Designing an antibody Fv against a bacterial HxlR family transcriptional regulator

Target sequence: MYKRKTLLDLSCGIRITMEIIGSKWKPCLIDALRETPKRPSQLHREIPEAISRVLDQNLRELEAHGIIEKKIYAELPPHSEYALTELGKSVLPLIDILDEWGENHRYIFEK

Starting design: VH: EVTLKESGPALVKPTQTLTLTCTFSGFSIYEKKLWFGWIRQPPGKALEWLANIHDEDIKRYNPSLKNRLTISKDTSKNQVVLTMTNMDPVDTATYYCARLKGYFFNVWGQGTMVTVSS VL: DIQMTQSPSSLSASVGDRVTITCLASEDVGLHVAWYQQKPGKAPKLLIYAAFALHSGVPSRFSGSGSGTDYTLTISSLQPEDFATYYCQQSYDRPWTFGGGTKVEIK

Modelled complex:
Amino acid sequence: MYKRKTLLDLSCGIRITMEIIGSKWKPCLIDALRETPKRPSQLHREIPEAISRVLDQNLRELEAHGIIEKKIYAELPPHSEYALTELGKSVLPLIDILDEWGENHRYIFEK
Amino acid sequence: EVTLKESGPALVKPTQTLTLTCTFSGFSIYEKKLWFGWIRQPPGKALEWLANIHDEDIKRYNPSLKNRLTISKDTSKNQVVLTMTNMDPVDTATYYCARLKGYFFNVWGQGTMVTVSS
Amino acid sequence: DIQMTQSPSSLSASVGDRVTITCLASEDVGLHVAWYQQKPGKAPKLLIYAAFALHSGVPSRFSGSGSGTDYTLTISSLQPEDFATYYCQQSYDRPWTFGGGTKVEIK
Repeated sequence: MYKRKTLLDLSCGIRITMEIIGSKWKPCLIDALRETPKRPSQLHREIPEAISRVLDQNLRELEAHGIIEKKIYAELPPHSEYALTELGKSVLPLIDILDEWGENHRYIFEK
Repeated sequence: EVTLKESGPALVKPTQTLTLTCTFSGFSIYEKKLWFGWIRQPPGKALEWLANIHDEDIKRYNPSLKNRLTISKDTSKNQVVLTMTNMDPVDTATYYCARLKGYFFNVWGQGTMVTVSS
Repeated sequence: DIQMTQSPSSLSASVGDRVTITCLASEDVGLHVAWYQQKPGKAPKLLIYAAFALHSGVPSRFSGSGSGTDYTLTISSLQPEDFATYYCQQSYDRPWTFGGGTKVEIK
């Protein structure tokens, strides 16, 4: 079991949500998987500004929370892909709201 | 601002292939996803989803129109193309191109009326 | 296919009235619902996405609510420009499907 800096407050839905998707890249990774399973290399190319080790850690955490699952294809060469679970799909309306809100507030960062 | 405009024939004969072109413009430099869908509406009737196209040639089609639809995108020409084979008078409708954002269509073209008649 | 049953099919209302339109999905669509407004001879216009989120530029008198299979569009105080046909749309599963429409007419 990990040591956590703060105990998770199960009475706070915002904190529960942030525990699951509350990182710089997790919402982007969920969004990237909305239409098709993807290999880790495809996800890294779609988010080139992220450190690869950080993206890999985010993927492991999303998998541990049941948001994504790894599918393994026994082909030549063999490969694996991540896909959204049904729980992961249920997050997408929230991601859409986050995305639209962010796009409407781009001006905060424009000089 | 994003704009879309459909073009193609207003009249086709039964059994012919319909080709519609959607010309798009006005995407900001921040937009990395150029996703589109096609929707049709028979006169006085409800909307019917036809097809979506995403990045990396990912395509999704209405299964009720199985094997009749083809969607393609050429971002260098600012075009999305819908092809529909074996047209029939029941396919008479206004055809819309729309910008797909997430799972909703936030910008629509003006539509183009296609009549299928002898 | 997920059926979206929209009711009423038409209604008559006066300026200032509160109007409520419902959409019943044949199965749980998990907030994957959008609402569109269409005026005669015009393309549809997005009002609500993610069941309750107001699209940019849409007046605050429009609101969406619901969960599971039951979804509602509300116009809190009808304005002259709101006389139109309204459609719900699910995007939970393909094919994406629209409701049959609700025509809002002037009384």

The site combines a target loop carrying Arg34 and Glu35 with a mostly helical stretch from Glu86 to Glu110. There, Leu92, Pro93 and Ile97 form a hydrophobic patch between Lys89 and the acidic Asp96, Asp99, Glu100 and Glu103.

Binder residues are marked HC (heavy chain) or LC (light chain) and numbered sequentially along each chain; unmarked residues belong to the target. All structures and changes in binding are computational predictions, untested by experiment.

1. Q: What do HC H54W and LC H55Y do to the starting design?

A: They are expected to help, and the result becomes the working design. HC Trp54 lies against Glu35 as histidine did, LC Tyr55 grazes Glu100, and HC Tyr103 gains packing with Glu35. Larger rings may cover more surface, though neither substitution is tested alone.

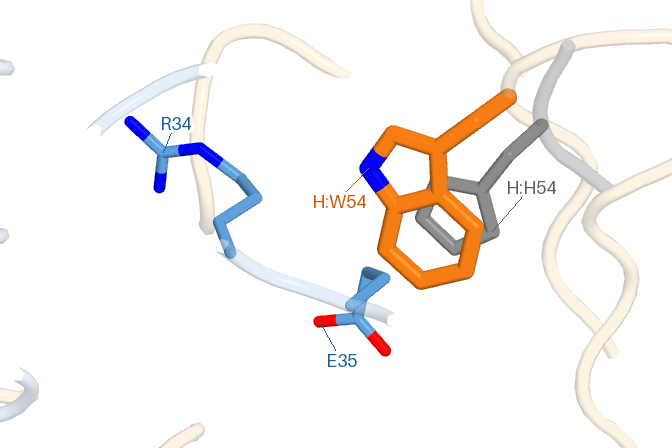
HC H54W beside Arg34 and Glu35, with the old side chain gray, the new one orange and target residues blue. In every panel, a dashed line is a polar contact in that particular model; the description keeps to bonds found in a majority of the models.

2. Q: How does the working design respond to HC W35Q and LC Y49S?

A: The calculation disfavors them. The framework residue LC Tyr49 rests on Asp96, Ile97 and Glu100, and serine keeps none of these contacts. HC Gln35 gives up a light touch on Asp31 and Arg34. Lost aromatic packing probably outweighs a new salt bridge from HC Glu56 to Lys38.

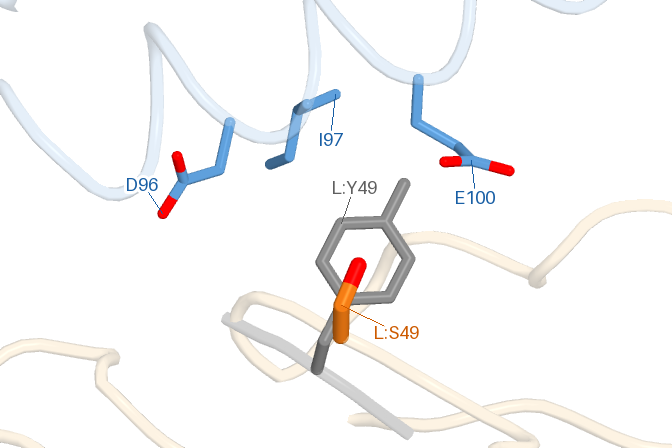
LC Y49S with Asp96, Ile97 and Glu100.

3. Q: What follows from HC Y30N with LC L31I?

A: The pair is computed to be strongly unfavorable. HC Tyr30 normally meets Arg106 and Glu110, and LC Leu31 meets Pro93. The variant cannot be placed reliably on the target, so disruption of that packing is only a guess.

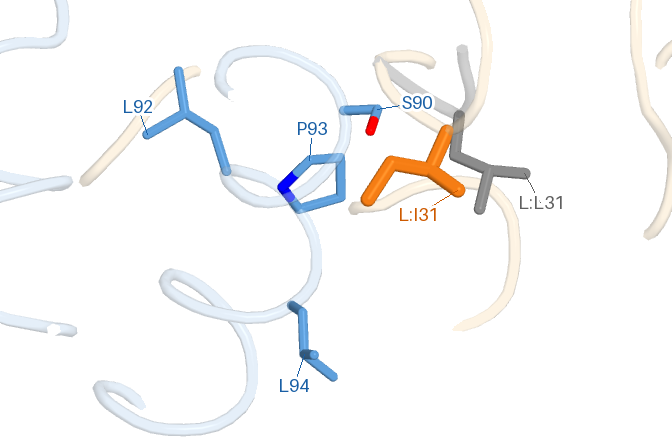
LC L31I, laid onto the earlier design's pose, near Ser90, Leu92, Pro93 and Leu94.

4. Q: How do HC K101R and HC Y103I fare?

A: They are computed to be about neutral and are not kept. HC Arg101 retains salt bridges to Asp99 and Glu100 but loses Glu103. HC Ile103 leaves Arg34, Glu35 and Leu92, instead touching Pro93 and hydrogen bonding to Asp96 through its backbone. These contacts, and new ones between LC Tyr92 and Lys89, may offset the losses.

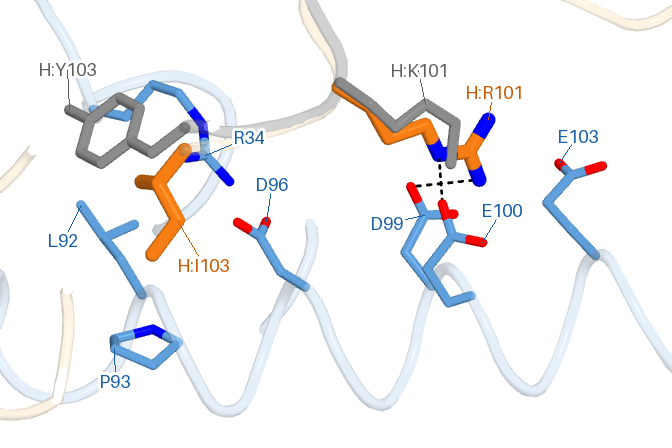
HC Y103I and HC K101R with Arg34, Pro93, Asp96, Asp99, Glu100 and Glu103.

5. Q: What about HC E31D, HC G102E and LC R94G together?

A: They are expected to hurt greatly, and no dependable binding geometry emerges. HC Gly102 sits close to Arg34 and Asp96, where glutamate could be crowded or repelled by the aspartate. LC R94G also removes the side chain that forms a salt bridge with Glu35.

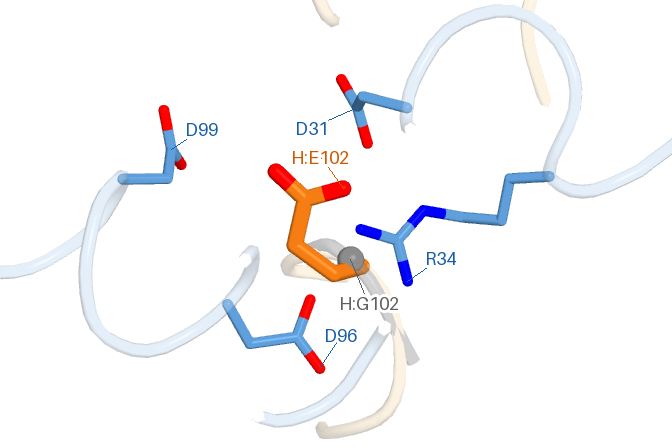
HC G102E among target residues Asp31, Arg34, Asp96 and Asp99.

6. Q: What is the effect of HC F104V and LC L31N?

A: The effect is computed to be unfavorable. HC Phe104 covers Asp96 and Glu100, whereas valine makes no lasting contact. LC Asn31 only brushes Pro93, against which leucine packs. Both substitutions plausibly leave less surface buried.

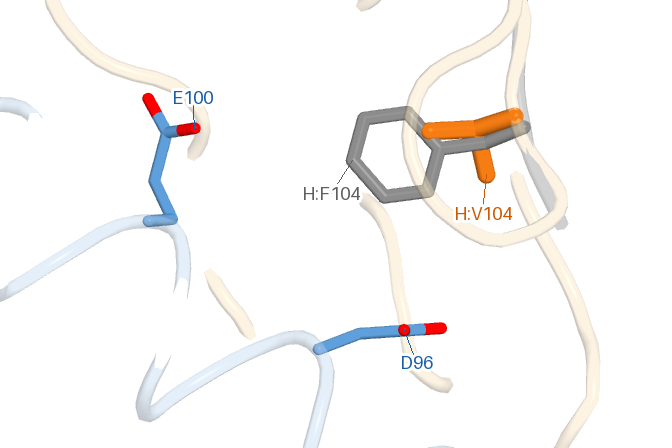
HC F104V beside Asp96 and Glu100.

7. Q: How does HC G102Y with LC Y49L compare?

A: The calculation strongly disfavors it and finds no trustworthy complex. Tyrosine may not fit where HC Gly102 approaches the target, and leucine may poorly replace the broad ring of LC Tyr49 over Asp96, Ile97 and Glu100.

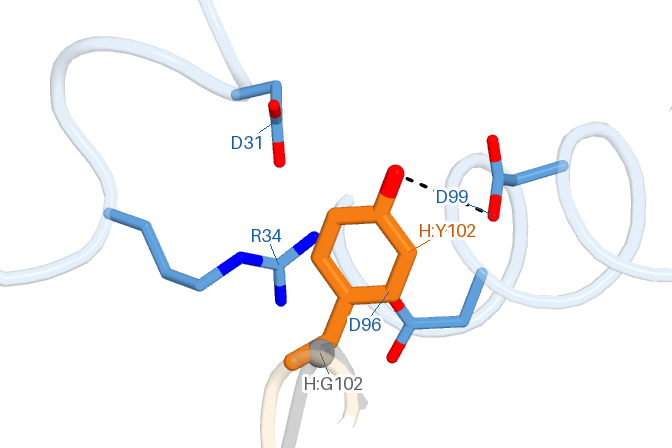
HC G102Y among target residues Asp31, Arg34, Asp96 and Asp99.

8. Q: What happens with HC W54F, HC Y103R and HC F104N?

A: They are expected to hurt. HC Phe54 still contacts Glu35. HC Arg103 forms a salt bridge with Glu35, but HC Arg60 loses its own, and the new positive charge lies near Arg34 and Lys89. HC Asn104 gives up the ring's packing and only skims Asp96. Repulsion and lost packing may both contribute.

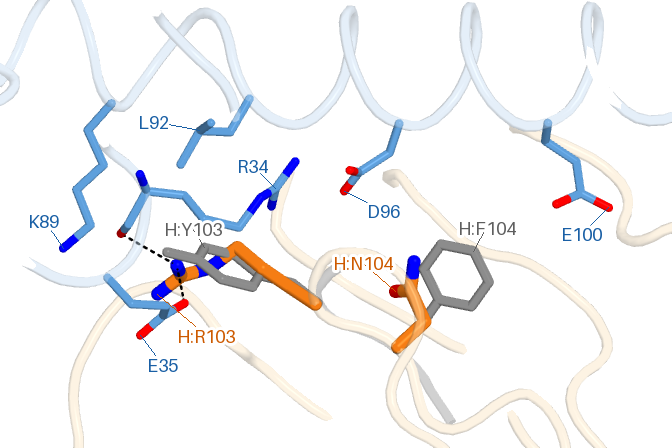
HC Y103R and HC F104N with Arg34, Glu35, Lys89, Asp96 and Glu100.

9. Q: What follows from LC H32F and LC R94Y?

A: The calculation favors them, and both enter the working design. LC Phe32 trades histidine's hydrogen bond to the Lys89 backbone for packing against that residue, while keeping Leu92 and Pro93. LC Tyr94 replaces a salt bridge to Glu35 with a hydrogen bond and packing. HC Trp54 also gains contact with Arg34 and a hydrogen bond to Glu35. Together, the rings appear to improve the fit.

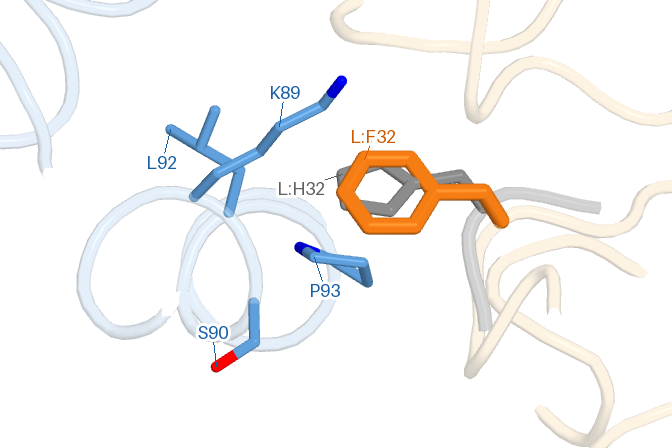
LC H32F with Lys89, Ser90, Leu92 and Pro93.

10. Q: How do HC S28N and HC W54K fare?

A: They are computed to be very unfavorable. HC Asn28, like serine, hardly reaches Arg106. HC Lys54 gains a salt bridge to Glu35 but puts positive charge beside Arg34, where tryptophan packs, and HC Tyr103 loses its hydrogen bond to Glu35. This loop of mixed charge seems to suit a ring better than a cation.

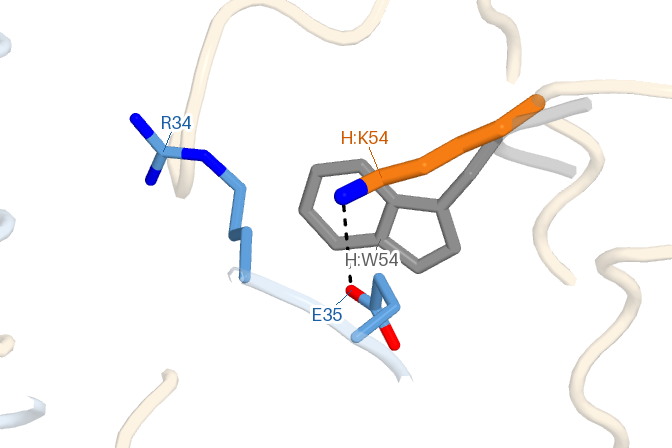
HC W54K beside Arg34 and Glu35.

11. Q: What do HC W54R and LC F32E do?

A: They are expected to hurt badly, and the binder's placement becomes uncertain. Judging from the old contacts, arginine may be repelled by Arg34, while glutamate would bring charge against the nonpolar Leu92 and Pro93.

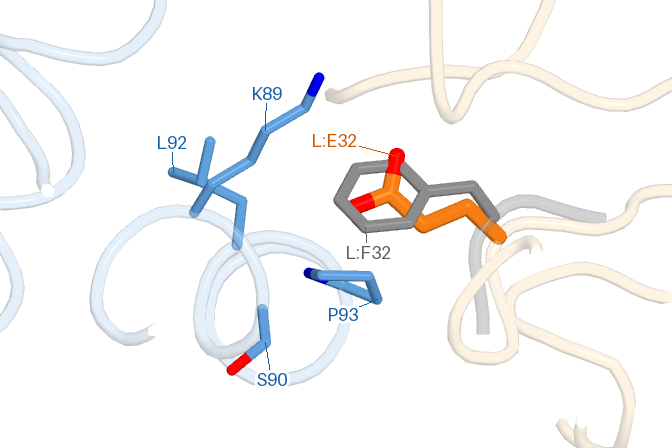
LC F32E, laid onto the earlier design's pose, near Lys89, Ser90, Leu92 and Pro93.

12. Q: What is the effect of HC Y103Q with LC A50W?

A: The pair is strongly disfavored by the calculation. HC Gln103 keeps packing against Arg34 but none of tyrosine's hydrogen bonds. LC Trp50 reaches Leu92, Pro93 and Asp96 in place of Ile97, while HC Phe104 loses Asp96 and LC Leu31 loses Pro93. The bulky ring may win its contacts by displacing neighbors.

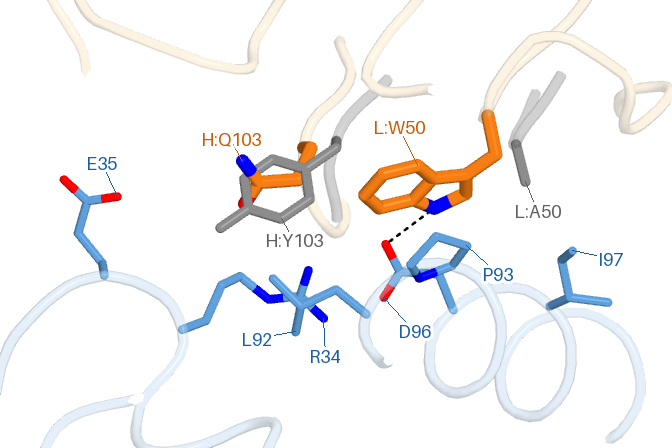
HC Y103Q and LC A50W with Arg34, Glu35, Leu92, Pro93, Asp96 and Ile97.

13. Q: What about HC Y30N, HC W54K and LC F52L?

A: The set is computed to be highly unfavorable and yields no reliable structure. It removes rings that meet Arg106, the Arg34–Glu35 loop and Ile97, respectively. Their shares of the loss cannot be separated.

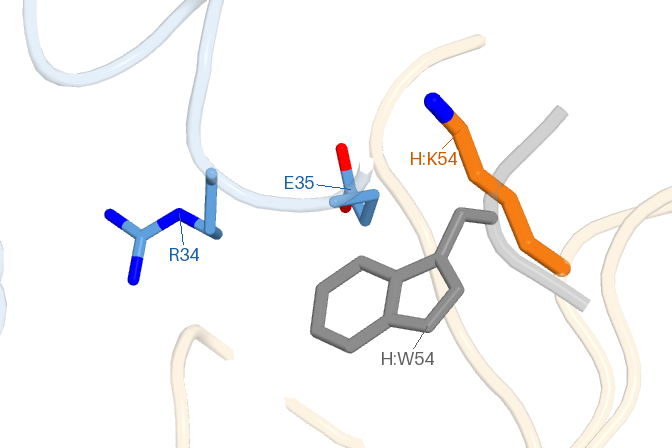
HC W54K with Arg34 and Glu35.

14. Q: How do HC Y103E and LC F32W compare with the working design?

A: They are expected to hurt severely, with no credible bound arrangement. Glutamate would replace tyrosine's packing on Arg34 and Leu92 with a negative charge near Asp96. Tryptophan may be too large for the place of LC Phe32 against Lys89, Leu92 and Pro93.

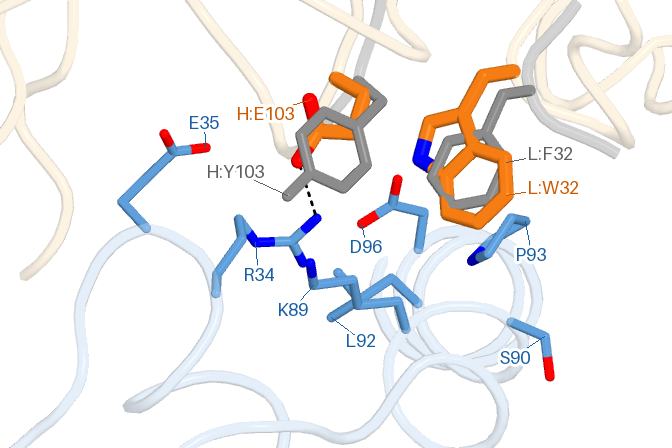
HC Y103E and LC F32W with Arg34, Glu35, Lys89, Leu92, Pro93 and Asp96.

15. Q: What happens with HC E31D, LC S91N and LC D93N?

A: They are computed to be favorable, and all three join the working design. LC Asn93 makes a hydrogen bond to Lys89 that aspartate did not. HC Asp31 remains near the like-charged Glu103, and LC Asn91, like serine, has no stable target contact. LC Tyr49 regains Asp96 as LC Phe32 loses Leu92. The new hydrogen bond is a plausible contributor, but it is not isolated.

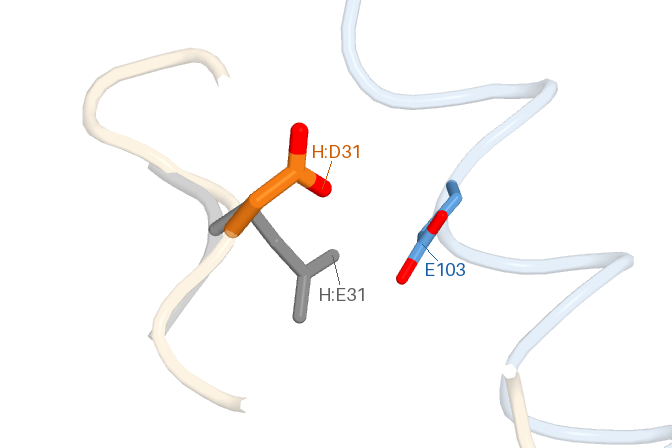
HC E31D near Glu103.

16. Q: What do HC Y30L and HC Y103D do?

A: The calculation heavily disfavors them. HC Leu30 keeps Arg106 but cannot hydrogen bond to Glu110. HC Asp103 forms a salt bridge with Arg34, yet sits near Asp96, and HC Trp35 and HC Trp54 both lose their packing on Arg34. The ion pair apparently cannot make up for these changes.

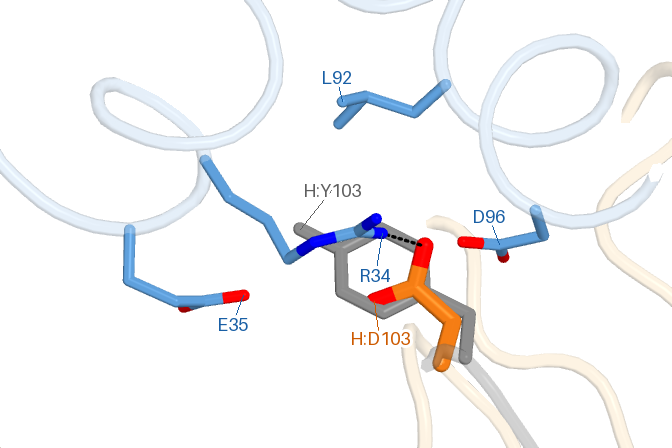
HC Y103D with Arg34, Glu35, Leu92 and Asp96.

17. Q: How does HC Y103A fare with LC Y92F?

A: The pair is expected to hurt. HC Ala103 only grazes Arg34 and Asp96, and the same two tryptophans lose Arg34, suggesting that tyrosine helps organize this region. LC Phe92 holds Lys89 but lacks the hydroxyl that bonds to Glu86.

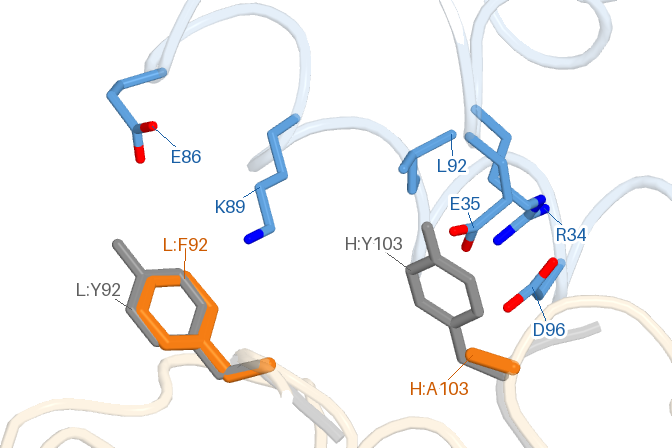
HC Y103A and LC Y92F with Arg34, Glu35, Glu86, Lys89, Leu92 and Asp96.

18. Q: What if LC Y92F is paired with HC Y103F?

A: This is computed to be strongly unfavorable. Both rings keep their packing, but hydrogen bonds to the Arg34 backbone, Glu35 and Glu86 disappear, as does the salt bridge from HC Lys101 to Asp99. The hydroxyls probably matter, although the contacts do not explain why phenylalanine fares worse than alanine.

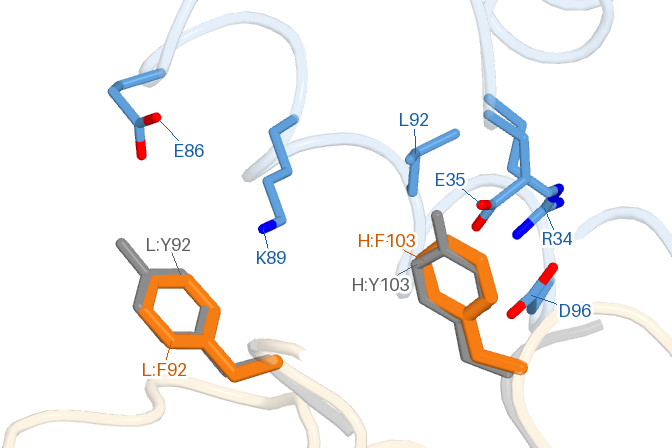
HC Y103F and LC Y92F with Arg34, Glu35, Glu86, Lys89, Leu92 and Asp96.

The best design is that of trial 15, carrying HC E31D and H54W with LC H32F, H55Y, S91N, D93N and R94Y. The calculation strongly favors it over the start and models its interface with confidence.

Final design: VH: EVTLKESGPALVKPTQTLTLTCTFSGFSIYDKKLWFGWIRQPPGKALEWLANIWDEDIKRYNPSLKNRLTISKDTSKNQVVLTMTNMDPVDTATYYCARLKGYFFNVWGQGTMVTVSS VL: DIQMTQSPSSLSASVGDRVTITCLASEDVGLFVAWYQQKPGKAPKLLIYAAFALYSGVPSRFSGSGSGTDYTLTISSLQPEDFATYYCQQNYNYPWTFGGGTKVEIK

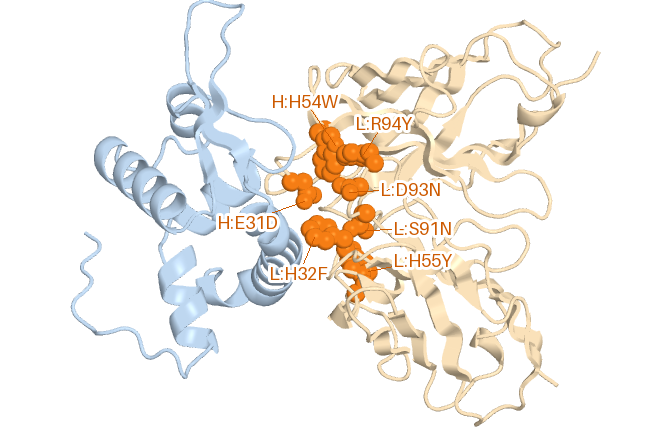
The final complex, with the target pale blue, the binder pale orange and side chains that differ from the start as orange spheres.

For this target, the predictions favor aromatic packing supported by hydrogen bonds, though each position's role is inferred from combined substitutions. At the Arg34–Glu35 loop they favor HC Trp54, HC Tyr103 and LC Tyr94, alongside HC Trp35 and the HC Arg60 salt bridge. Replacing HC Tyr103 breaks even only with isoleucine, accompanied by HC K101R.

Along the helical surface they favor LC Leu31 and LC Phe32 at Pro93, and the rings of LC Tyr49, LC Phe52 and HC Phe104 across Asp96, Ile97 and Glu100. A positive side chain at HC position 101 meets the acidic cluster, while HC Tyr30, LC Tyr92 and LC Asn93 hydrogen bond to Glu110, Glu86 and Lys89.

The predictions disfavor combinations that put charge at HC positions 54 or 103, add bulk at HC Gly102 or LC Ala50, swap LC Phe32 for glutamate or tryptophan, shrink the rings on the helical surface, or strip the hydroxyls from both HC Tyr103 and LC Tyr92.